The target was a DSPc domain-containing protein from Rhizoctonia solani, or possibly one domain of it, with the sequence: MLPPRRITPQTNNYPTLGEVTPILPNLYLSSLSALQTCLAQSSLPITHILSILDAPVDLPGFTGSRLVIVLSDSAESDLLSRLDECVEYVQSARLGGGTVVVHCMMGLSRSVCVVAACVVADSGVRVGKALGVVKKKTIRPNPGLVKQLESWCSRSNRDRTHTPRWTRWVWGSRG

The starting design was a minibinder of 69 residues: QKPLTQKDLEKIFDLAEKVIEEGGPGEKKFVNYLMSFSPENFKKFSRFVAKKDEKLNHKFYRLLKKHGN

Folding the sequences together gives this model.
């Protein structure tokens, strides 16, 4: 009997490209390549994928739910107008017990901003603190996209310190 | 509180559909009713909604976000 094939992540100069990173309960951040490896190995029971890419990329073999946002990693891309949709997709999936991966190409900018928005939605913290929840040493979000995230946070969060009690029920306690 | 039965889940789901379709002051009243559940029953219902109707689940999330405390 042969041992399972081991994936060797040879991601030169990009230390996080080879893994799907847990951020919040049922929410993961990934690069495209790490997600593809995860799907090939069935190492995570992914039910929902949110892709933020310059162009659509197929994920053959994935039969769950997918949302594809076509958007480049540029200060001129309109992330702001898409953040409500992204957060709703992620949070409604988590409300229903789903496992969500948010990814872009490298997992360093576009997907980080979306995940940070989800952290804001969960806890009402400011953008800087939300970005700190994502491992800072490996992320490089586009400053223009971060400004859009800050605008979204300011516009959409009237009770920014308020965390609804039901979120702890769904994402918190095991029992 | 007793675990919700399948019949309970179906009745609450029908009420959720009606409340979401009609909107208005019934929304907060329904969310308050759900917030009276144990955490276990709340999770059971939220998973039931997502499994049964994904589009309604999106509207359900928005309802909870708007009125939940």
């Amino acid at each position: 009997m042969l041992p399972p094939r081991r994936i060797t992540p040879q991601t030169n100069n990009y230390p996080t490209l080879g893994e799907v990173t847990p951020i919040l309960p049922n929410l993961y951040l990934s690069s495209l390549s790490a997600l593809q490896t995860c799907l090939a190995q069935s190492s995570l029971p992914i039910t929902h994928i949110l892709s933020i890419l310059d162009a659509p990329v197929d994920l053959p073999g994935f039969t769950g739910s997918r949302l594809v946002i076509v958007l480049s990693d540029s200060a001129e891309s309109d992330l702001l107008s898409r953040l409500d949709e992204c957060v709703e997709y992620v949070q409604s999936a988590r409300l229903g017990g789903g496992t969500v991966v948010v990814h872009c190409m490298m997992g360093l900018s576009r997907s980080v901003c979306v995940v940070a928005a989800c952290v804001v939605a969960d806890s009402g913290v400011r953008v800087g603190k939300a970005l700190g929840v994502v491992k800072k040493k490996t992320i490089r979000p586009n400053p223009g996209l971060v400004k859009q995230l800050e605008s979204w946070c300011s516009r959409s969060n009237r009770d920014r310190t308020h965390t609804p009690r039901w979120t702890r029920w769904v994402w918190g306690s095991r029992g | 509180q007793k675990p919700l039965t399948q019949k309970d889940l179906e009745k609450i789901f029908d009420l959720a559909e009606k409340v979401i379709e009609e909107g208005g002051p019934g929304e907060k009243k329904f969310v308050n009713y759900l917030m009276s559940f144990s955490p276990e029953n709340f999770k059971k219902f939220s998973r039931f909604v997502a499994k049964k109707d994904e589009k309604l689940n999106h509207k359900f999330y928005r309802l909870l976000k708007k009125h939940g405390n």

The site combined a nonpolar patch, formed by the target's Leu95, Trp166, Trp169 and Val170, with polar groups that included its Ser65, Glu88 and Ser92. The binder's third helix, joined by Met35 from the second, lay against the patch, while its fourth helix ran along the target from Glu88 to Leu95 and reached Trp166. All structures and changes in binding described here came from computation, and none was measured.

The first mutant carried arginine in place of Glu54, in the binder's fourth helix. Its predicted affinity trailed that of the starting design. Either side chain formed a hydrogen bond to the target's Ser65, but in the mutant the binder's Lys43 lost its packing against Trp169 and Val170 of the target. Keeping the hydrogen bond was evidently not enough, and the shorter, negative glutamate may have suited its surroundings better.

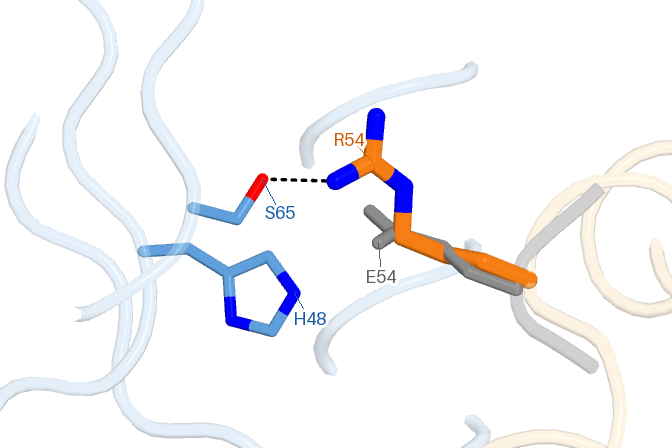
Arginine in place of Glu54, near the target's His48 and Ser65, with the old side chain gray, the new one orange and target residues blue. Each close-up shows one of several predicted models, with close polar atoms joined by dashes; the text goes by what most predictions agree on, which may be fewer bonds.

Phenylalanine in place of Leu64, further along the same helix, ranked below the starting design in computed binding. Leucine had rested against both Leu95 and Trp166 of the target. Phenylalanine kept the packing and backbone hydrogen bond with Trp166 but left Leu95, and contacts elsewhere were both gained and lost. A branched aliphatic side chain seemed to bridge these target residues better than a flat ring.

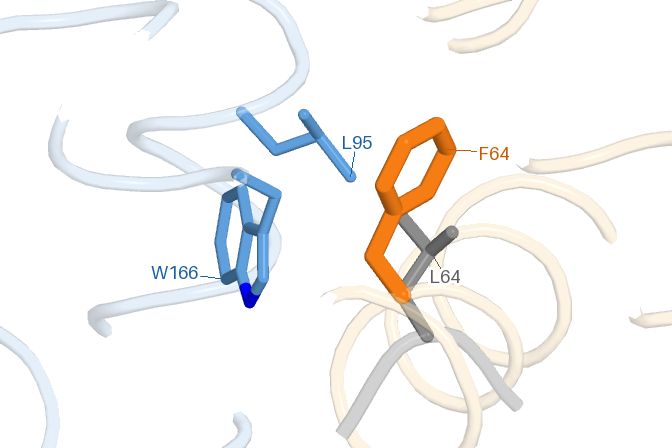
Phenylalanine in place of Leu64, with the target's Leu95 and Trp166.

Compared with the starting design, the binder carrying tyrosine in place of Arg62 showed a predicted loss of affinity. This fourth-helix arginine had packed against the target's Glu88 and formed a salt bridge with it. Tyrosine preserved the packing and offered a hydrogen bond, but a neutral hydroxyl was probably a poorer partner for the carboxylate. The binder's Lys43 also slipped away from the target's Trp169 and Val170.

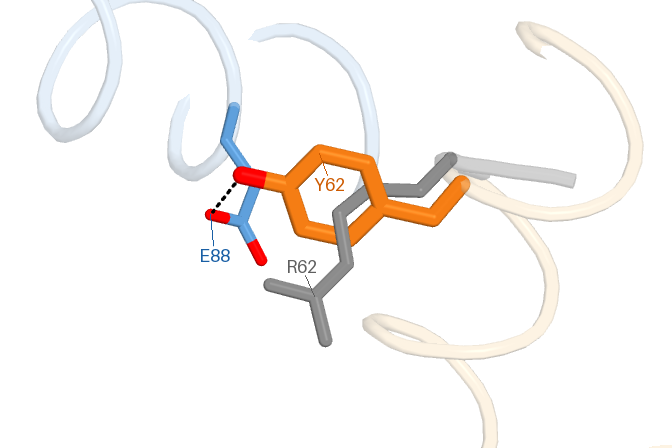
Tyrosine in place of Arg62, beside the target's Glu88.

Arginine in place of Phe60 was tried together with glutamate in place of Arg62, and modelled binding dropped steeply. The mutant could not be placed reliably on the target, so only the old contacts offered clues. One mutation put a charge where phenylalanine had covered the target's nonpolar Leu95, and the other turned the partner of its Glu88 into a like charge. Either could have been responsible.

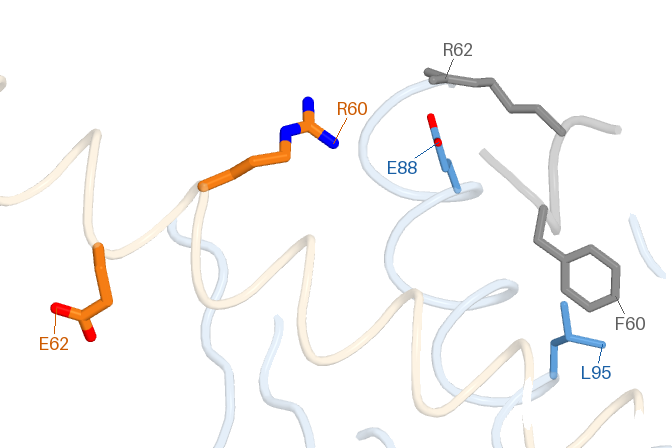
Arginine in place of Phe60 and glutamate in place of Arg62, laid onto the earlier design's pose beside the target's Glu88 and Leu95.

The affinity computed for glutamine in place of Arg47, combined with isoleucine in place of Tyr61, fell far short of the starting design's. No dependable bound arrangement emerged. Arg47, in the third helix, had only grazed the target's Gly96 and Gly97, whereas Tyr61, in the fourth, had nestled among its Glu88, Gln91, Ser92, Leu95 and Trp166. Removal of that broad ring was the likelier cause, although the mutations were not tested separately.

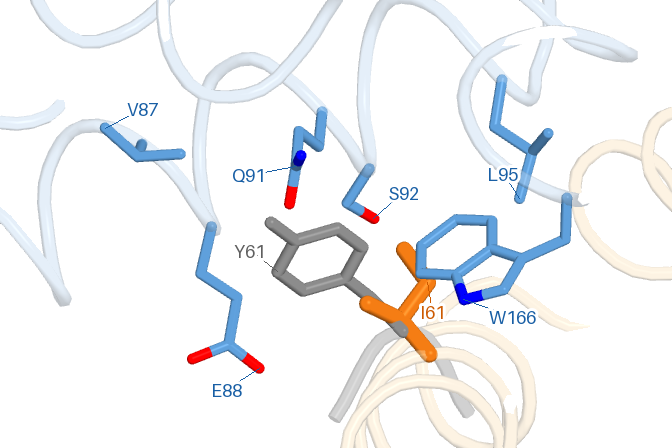
Isoleucine in place of Tyr61, among the target's Glu88, Gln91, Ser92, Leu95 and Trp166.

A mutant with isoleucine in place of Lys43 and serine in place of Tyr61 ranked far below the starting design in predicted binding. Its position on the target was uncertain. Lys43 had reached from the third helix to the target's Trp169 and Val170, so both mutations altered contacting residues. Serine retained a hydroxyl group but was presumably much too small to fill the space left by tyrosine.

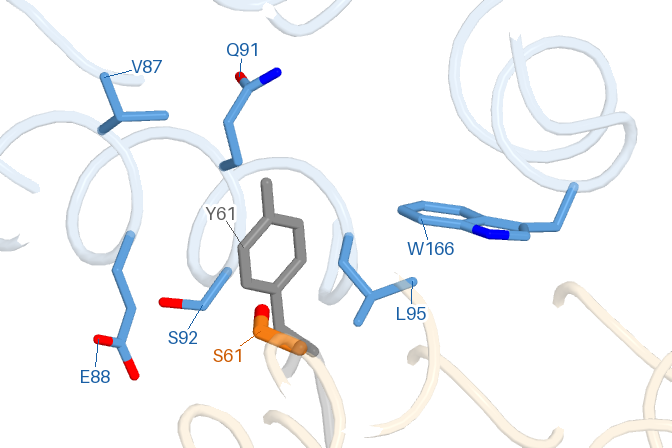
Serine in place of Tyr61, superimposed on the earlier design's pose with the target's Glu88, Gln91, Ser92, Leu95 and Trp166.

Relative to the starting design, the binder with methionine in place of Lys65 showed a predicted gain in affinity. The lysine, late in the fourth helix, had merely brushed the target's Trp166. Methionine packed against both that residue and the target's Pro164, suggesting that a flexible, uncharged side chain suited their nonpolar rings. This mutant became the best design so far.

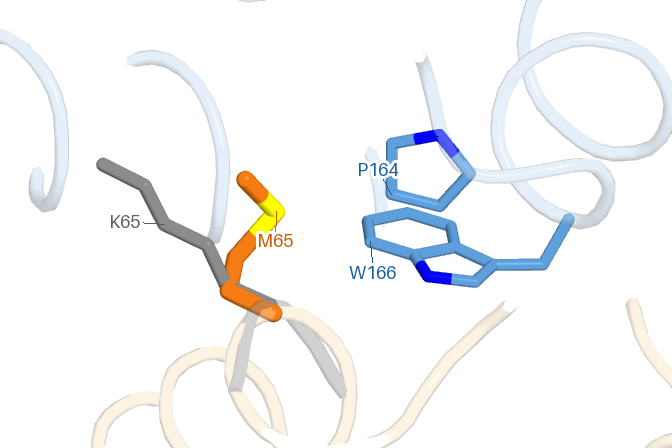
Methionine in place of Lys65, with the target's Pro164 and Trp166.

Arginine in place of His58 and serine in place of Gly68 were then tried on that design, and modelled binding rose. In the fourth helix, histidine had hydrogen-bonded to the target's Glu88 and packed against its Tyr89 and Ser92, all of which arginine only skimmed in this model. In the terminal loop, serine packed against the target's Pro164 and hydrogen-bonded to its Trp166, where glycine had made little contact. Elsewhere, the binder's Phe42 gained the target's Leu95, while the binder's Asn69 lost a backbone hydrogen bond to the target's Arg165. The serine offered the readier explanation, but neither mutation was isolated. Both were carried forward.

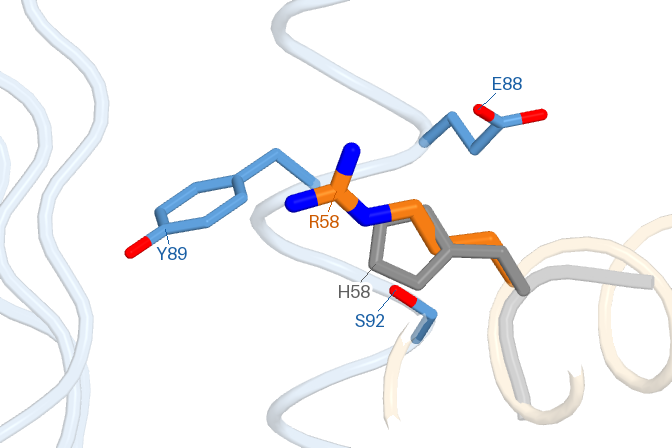
Arginine in place of His58, near the target's Glu88, Tyr89 and Ser92.

With tyrosine in place of Phe60 and phenylalanine in place of Leu64, the expected affinity lagged far behind that of the best design so far. Tyr60 still lay against the target's Leu95, but Phe64 again failed to do so. The binder's Ser46 also lost its hydrogen bond to the backbone of that leucine, and its Met35 and Lys43 gave up contacts. The pattern suggested a disturbed fit around Leu95, to which the added hydroxyl might have contributed.

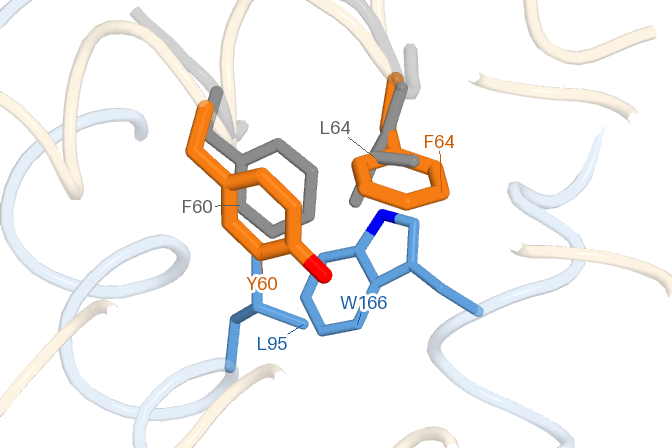
Phenylalanine in place of Leu64 and tyrosine in place of Phe60, with the target's Leu95 and Trp166.

Phenylalanine in place of Leu64, now paired with tyrosine in place of Asn69, ranked far below the best design so far in computed binding. The terminal asparagine had scarcely reached the target's His162, whereas tyrosine packed against both His162 and Pro164. However, position 64 once more lost the target's Leu95, and the binder's Met35 and Phe42 lost the target's Trp166. New contacts at the edge apparently could not offset poorer packing at the centre.

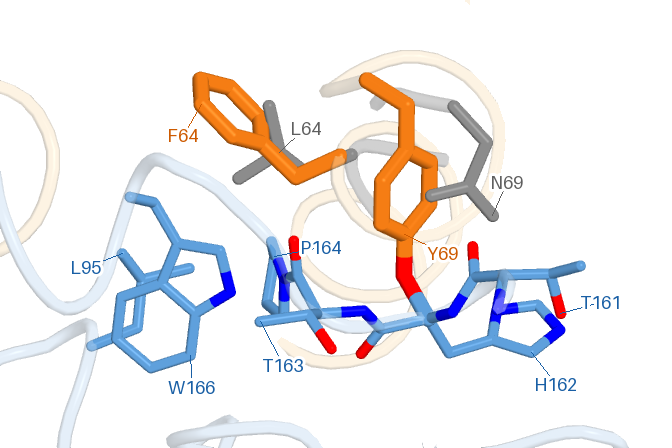
Tyrosine in place of Asn69 and phenylalanine in place of Leu64, with the target's Leu95, His162, Pro164 and Trp166.

In comparison with the best design so far, the binder carrying glycine in place of Ala50 showed a predicted gain in affinity. This third-helix alanine had rested on the target's Gly96, which glycine hardly touched. The binder's Phe42 and Lys43 also lost packing against the target's Leu95 and Trp169, respectively. The contacts therefore did not explain the gain, although removing a methyl group might have eased a tight approach. The glycine was carried forward.

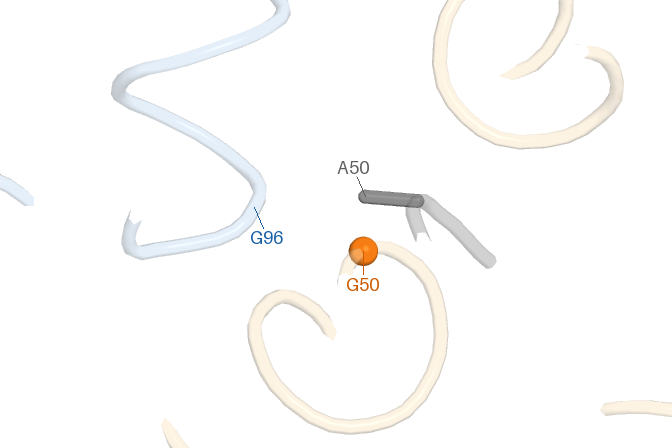
Glycine in place of Ala50, opposite the target's Gly96.

When threonine was tried in place of Ser68, modelled binding held about steady. Both side chains carried a hydroxyl, and both residues hydrogen-bonded to the target's Trp166, while packing shifted from the target's Pro164 to that tryptophan. The exchange appeared roughly even, and serine was retained.

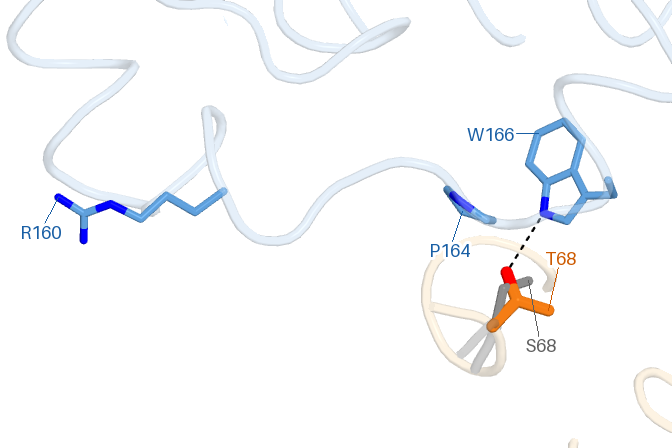
Threonine in place of Ser68, near the target's Arg160, Pro164 and Trp166.

The predicted affinity conferred by threonine in place of Gly50 and glutamate in place of Tyr61 trailed that of the best design so far by a wide margin. The model settled on no trustworthy complex. Threonine added bulk opposite the target's Gly96, while glutamate replaced a well-packed ring with a negative charge near the target's Glu88 and Leu95. Both were plausible liabilities, and their effects could not be separated.

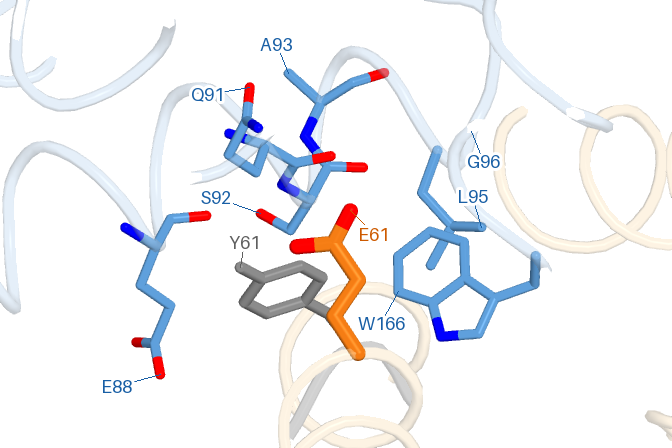
Glutamate in place of Tyr61, laid onto the earlier design's pose among the target's Glu88, Gln91, Ser92, Leu95 and Trp166.

Lysine in place of Tyr61, as a single mutation, put the binder far below the best design so far in computed binding. No reliable binding mode was found, and here the loss could be assigned to position 61 alone. A slender, charged chain presumably could not reproduce the ring's broad contact with the target's helix and Trp166. A need for that ring would also fit the mutants containing isoleucine, serine or glutamate there.

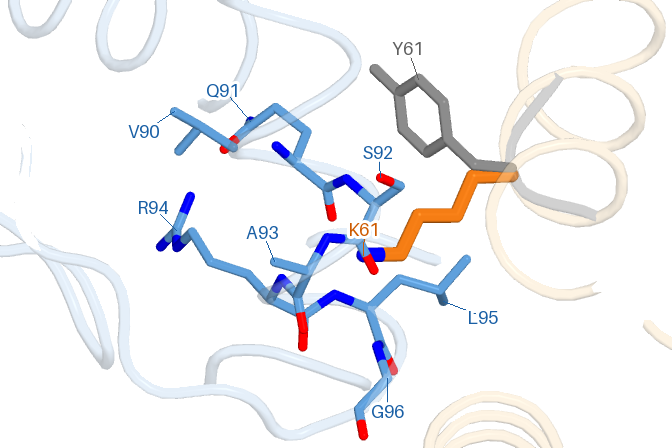
Lysine in place of Tyr61, superimposed on the earlier design's pose near the target's Gln91, Ser92, Arg94 and Leu95.

Against the best design so far, the binder with arginine in place of Lys43 and isoleucine in place of Tyr61 showed a large predicted loss of affinity. Its placement remained unresolved. Arginine preserved the charge of a lysine that had leaned on the target's Val170, so suspicion fell mainly on the isoleucine. Nonpolar character at position 61 was probably insufficient without the reach and shape of tyrosine.

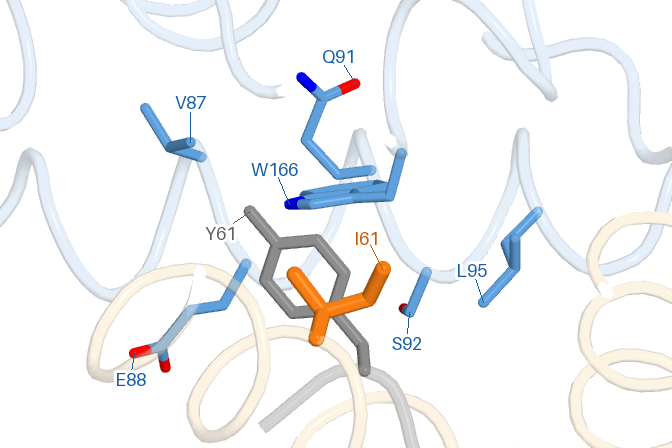
Isoleucine in place of Tyr61, with the target's Glu88, Gln91, Ser92, Leu95 and Trp166.

Glutamate was tried in place of Met35, in the second helix, and modelled binding stayed about the same. Methionine had packed against the target's Trp166 and Trp169, whereas glutamate made only glancing contact with them and with neighbouring Arg165. Either that packing contributed little, or attraction to the arginine compensated, though no salt bridge appeared. Methionine was kept.

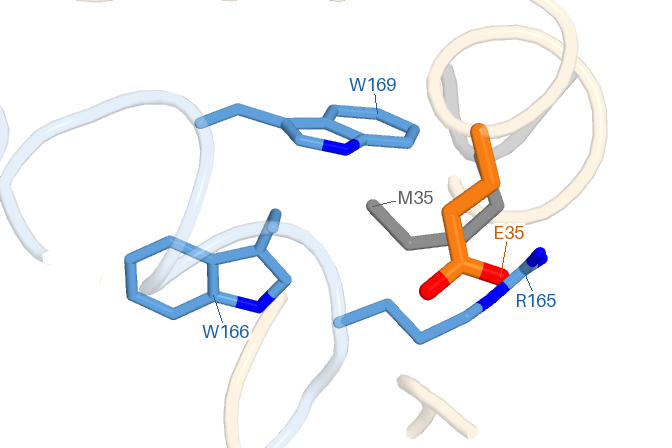
Glutamate in place of Met35, near the target's Arg165, Trp166 and Trp169.

The affinity predicted for arginine in place of Lys44 roughly equalled that of the best design so far. Neither side chain made lasting contact with the target from this third-helix position, and the charge was unchanged, which probably accounted for the result. Lysine remained.

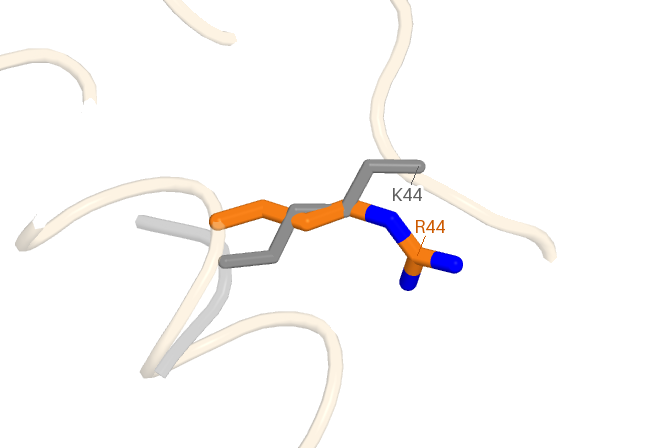
Arginine in place of Lys44, with no target residue close enough to be drawn.

The best design overall thus carried glycine in place of Ala50, arginine in place of His58, methionine in place of Lys65 and serine in place of Gly68. Its predicted binding was far better than that of the starting design, and its interface was modelled with confidence. In this model, Arg58 formed a salt bridge with the target's Glu88 and packed against its Tyr89, while the binder's Met65 packed only against the target's Pro164. Such details varied between models and deserved some caution.

The final sequence was: QKPLTQKDLEKIFDLAEKVIEEGGPGEKKFVNYLMSFSPENFKKFSRFVGKKDEKLNRKFYRLLMKHSN

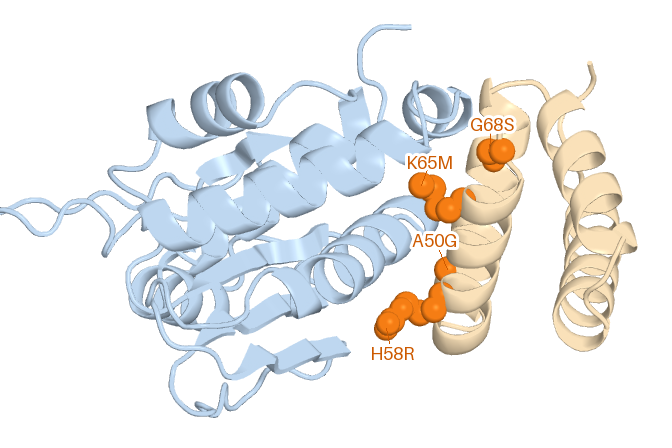
The whole final complex, with the target pale blue, the binder pale orange and the side chains that differ from the start as orange spheres.

Taken together, the predictions favored a binder that fitted closely around the target's Leu95 and Trp166. Its clearest requirements were tyrosine at position 61 and leucine rather than phenylalanine at 64, with Phe60 alongside. The binder's Pro39 and Phe42 covered more of the nonpolar patch, and its Ser46 and Asn57 hydrogen-bonded to the target backbone, although these positions were never varied. Around this centre, the predictions favored arginine at 62 facing the target's Glu88, glutamate at 54 near its His48 and Ser65, methionine at 65 against its Pro164, and glycine at 50 opposite its Gly96. Arginine at 58 and a small hydroxyl-bearing residue at 68 were favored as a pair, while positions 35 and 44 tolerated the substitutions tried. The changes to avoid were removing the ring at 61, reversing the charge at 54, giving up the salt bridge at 62, and loosening the packing on the target's Leu95, even when new contacts appeared at the rim.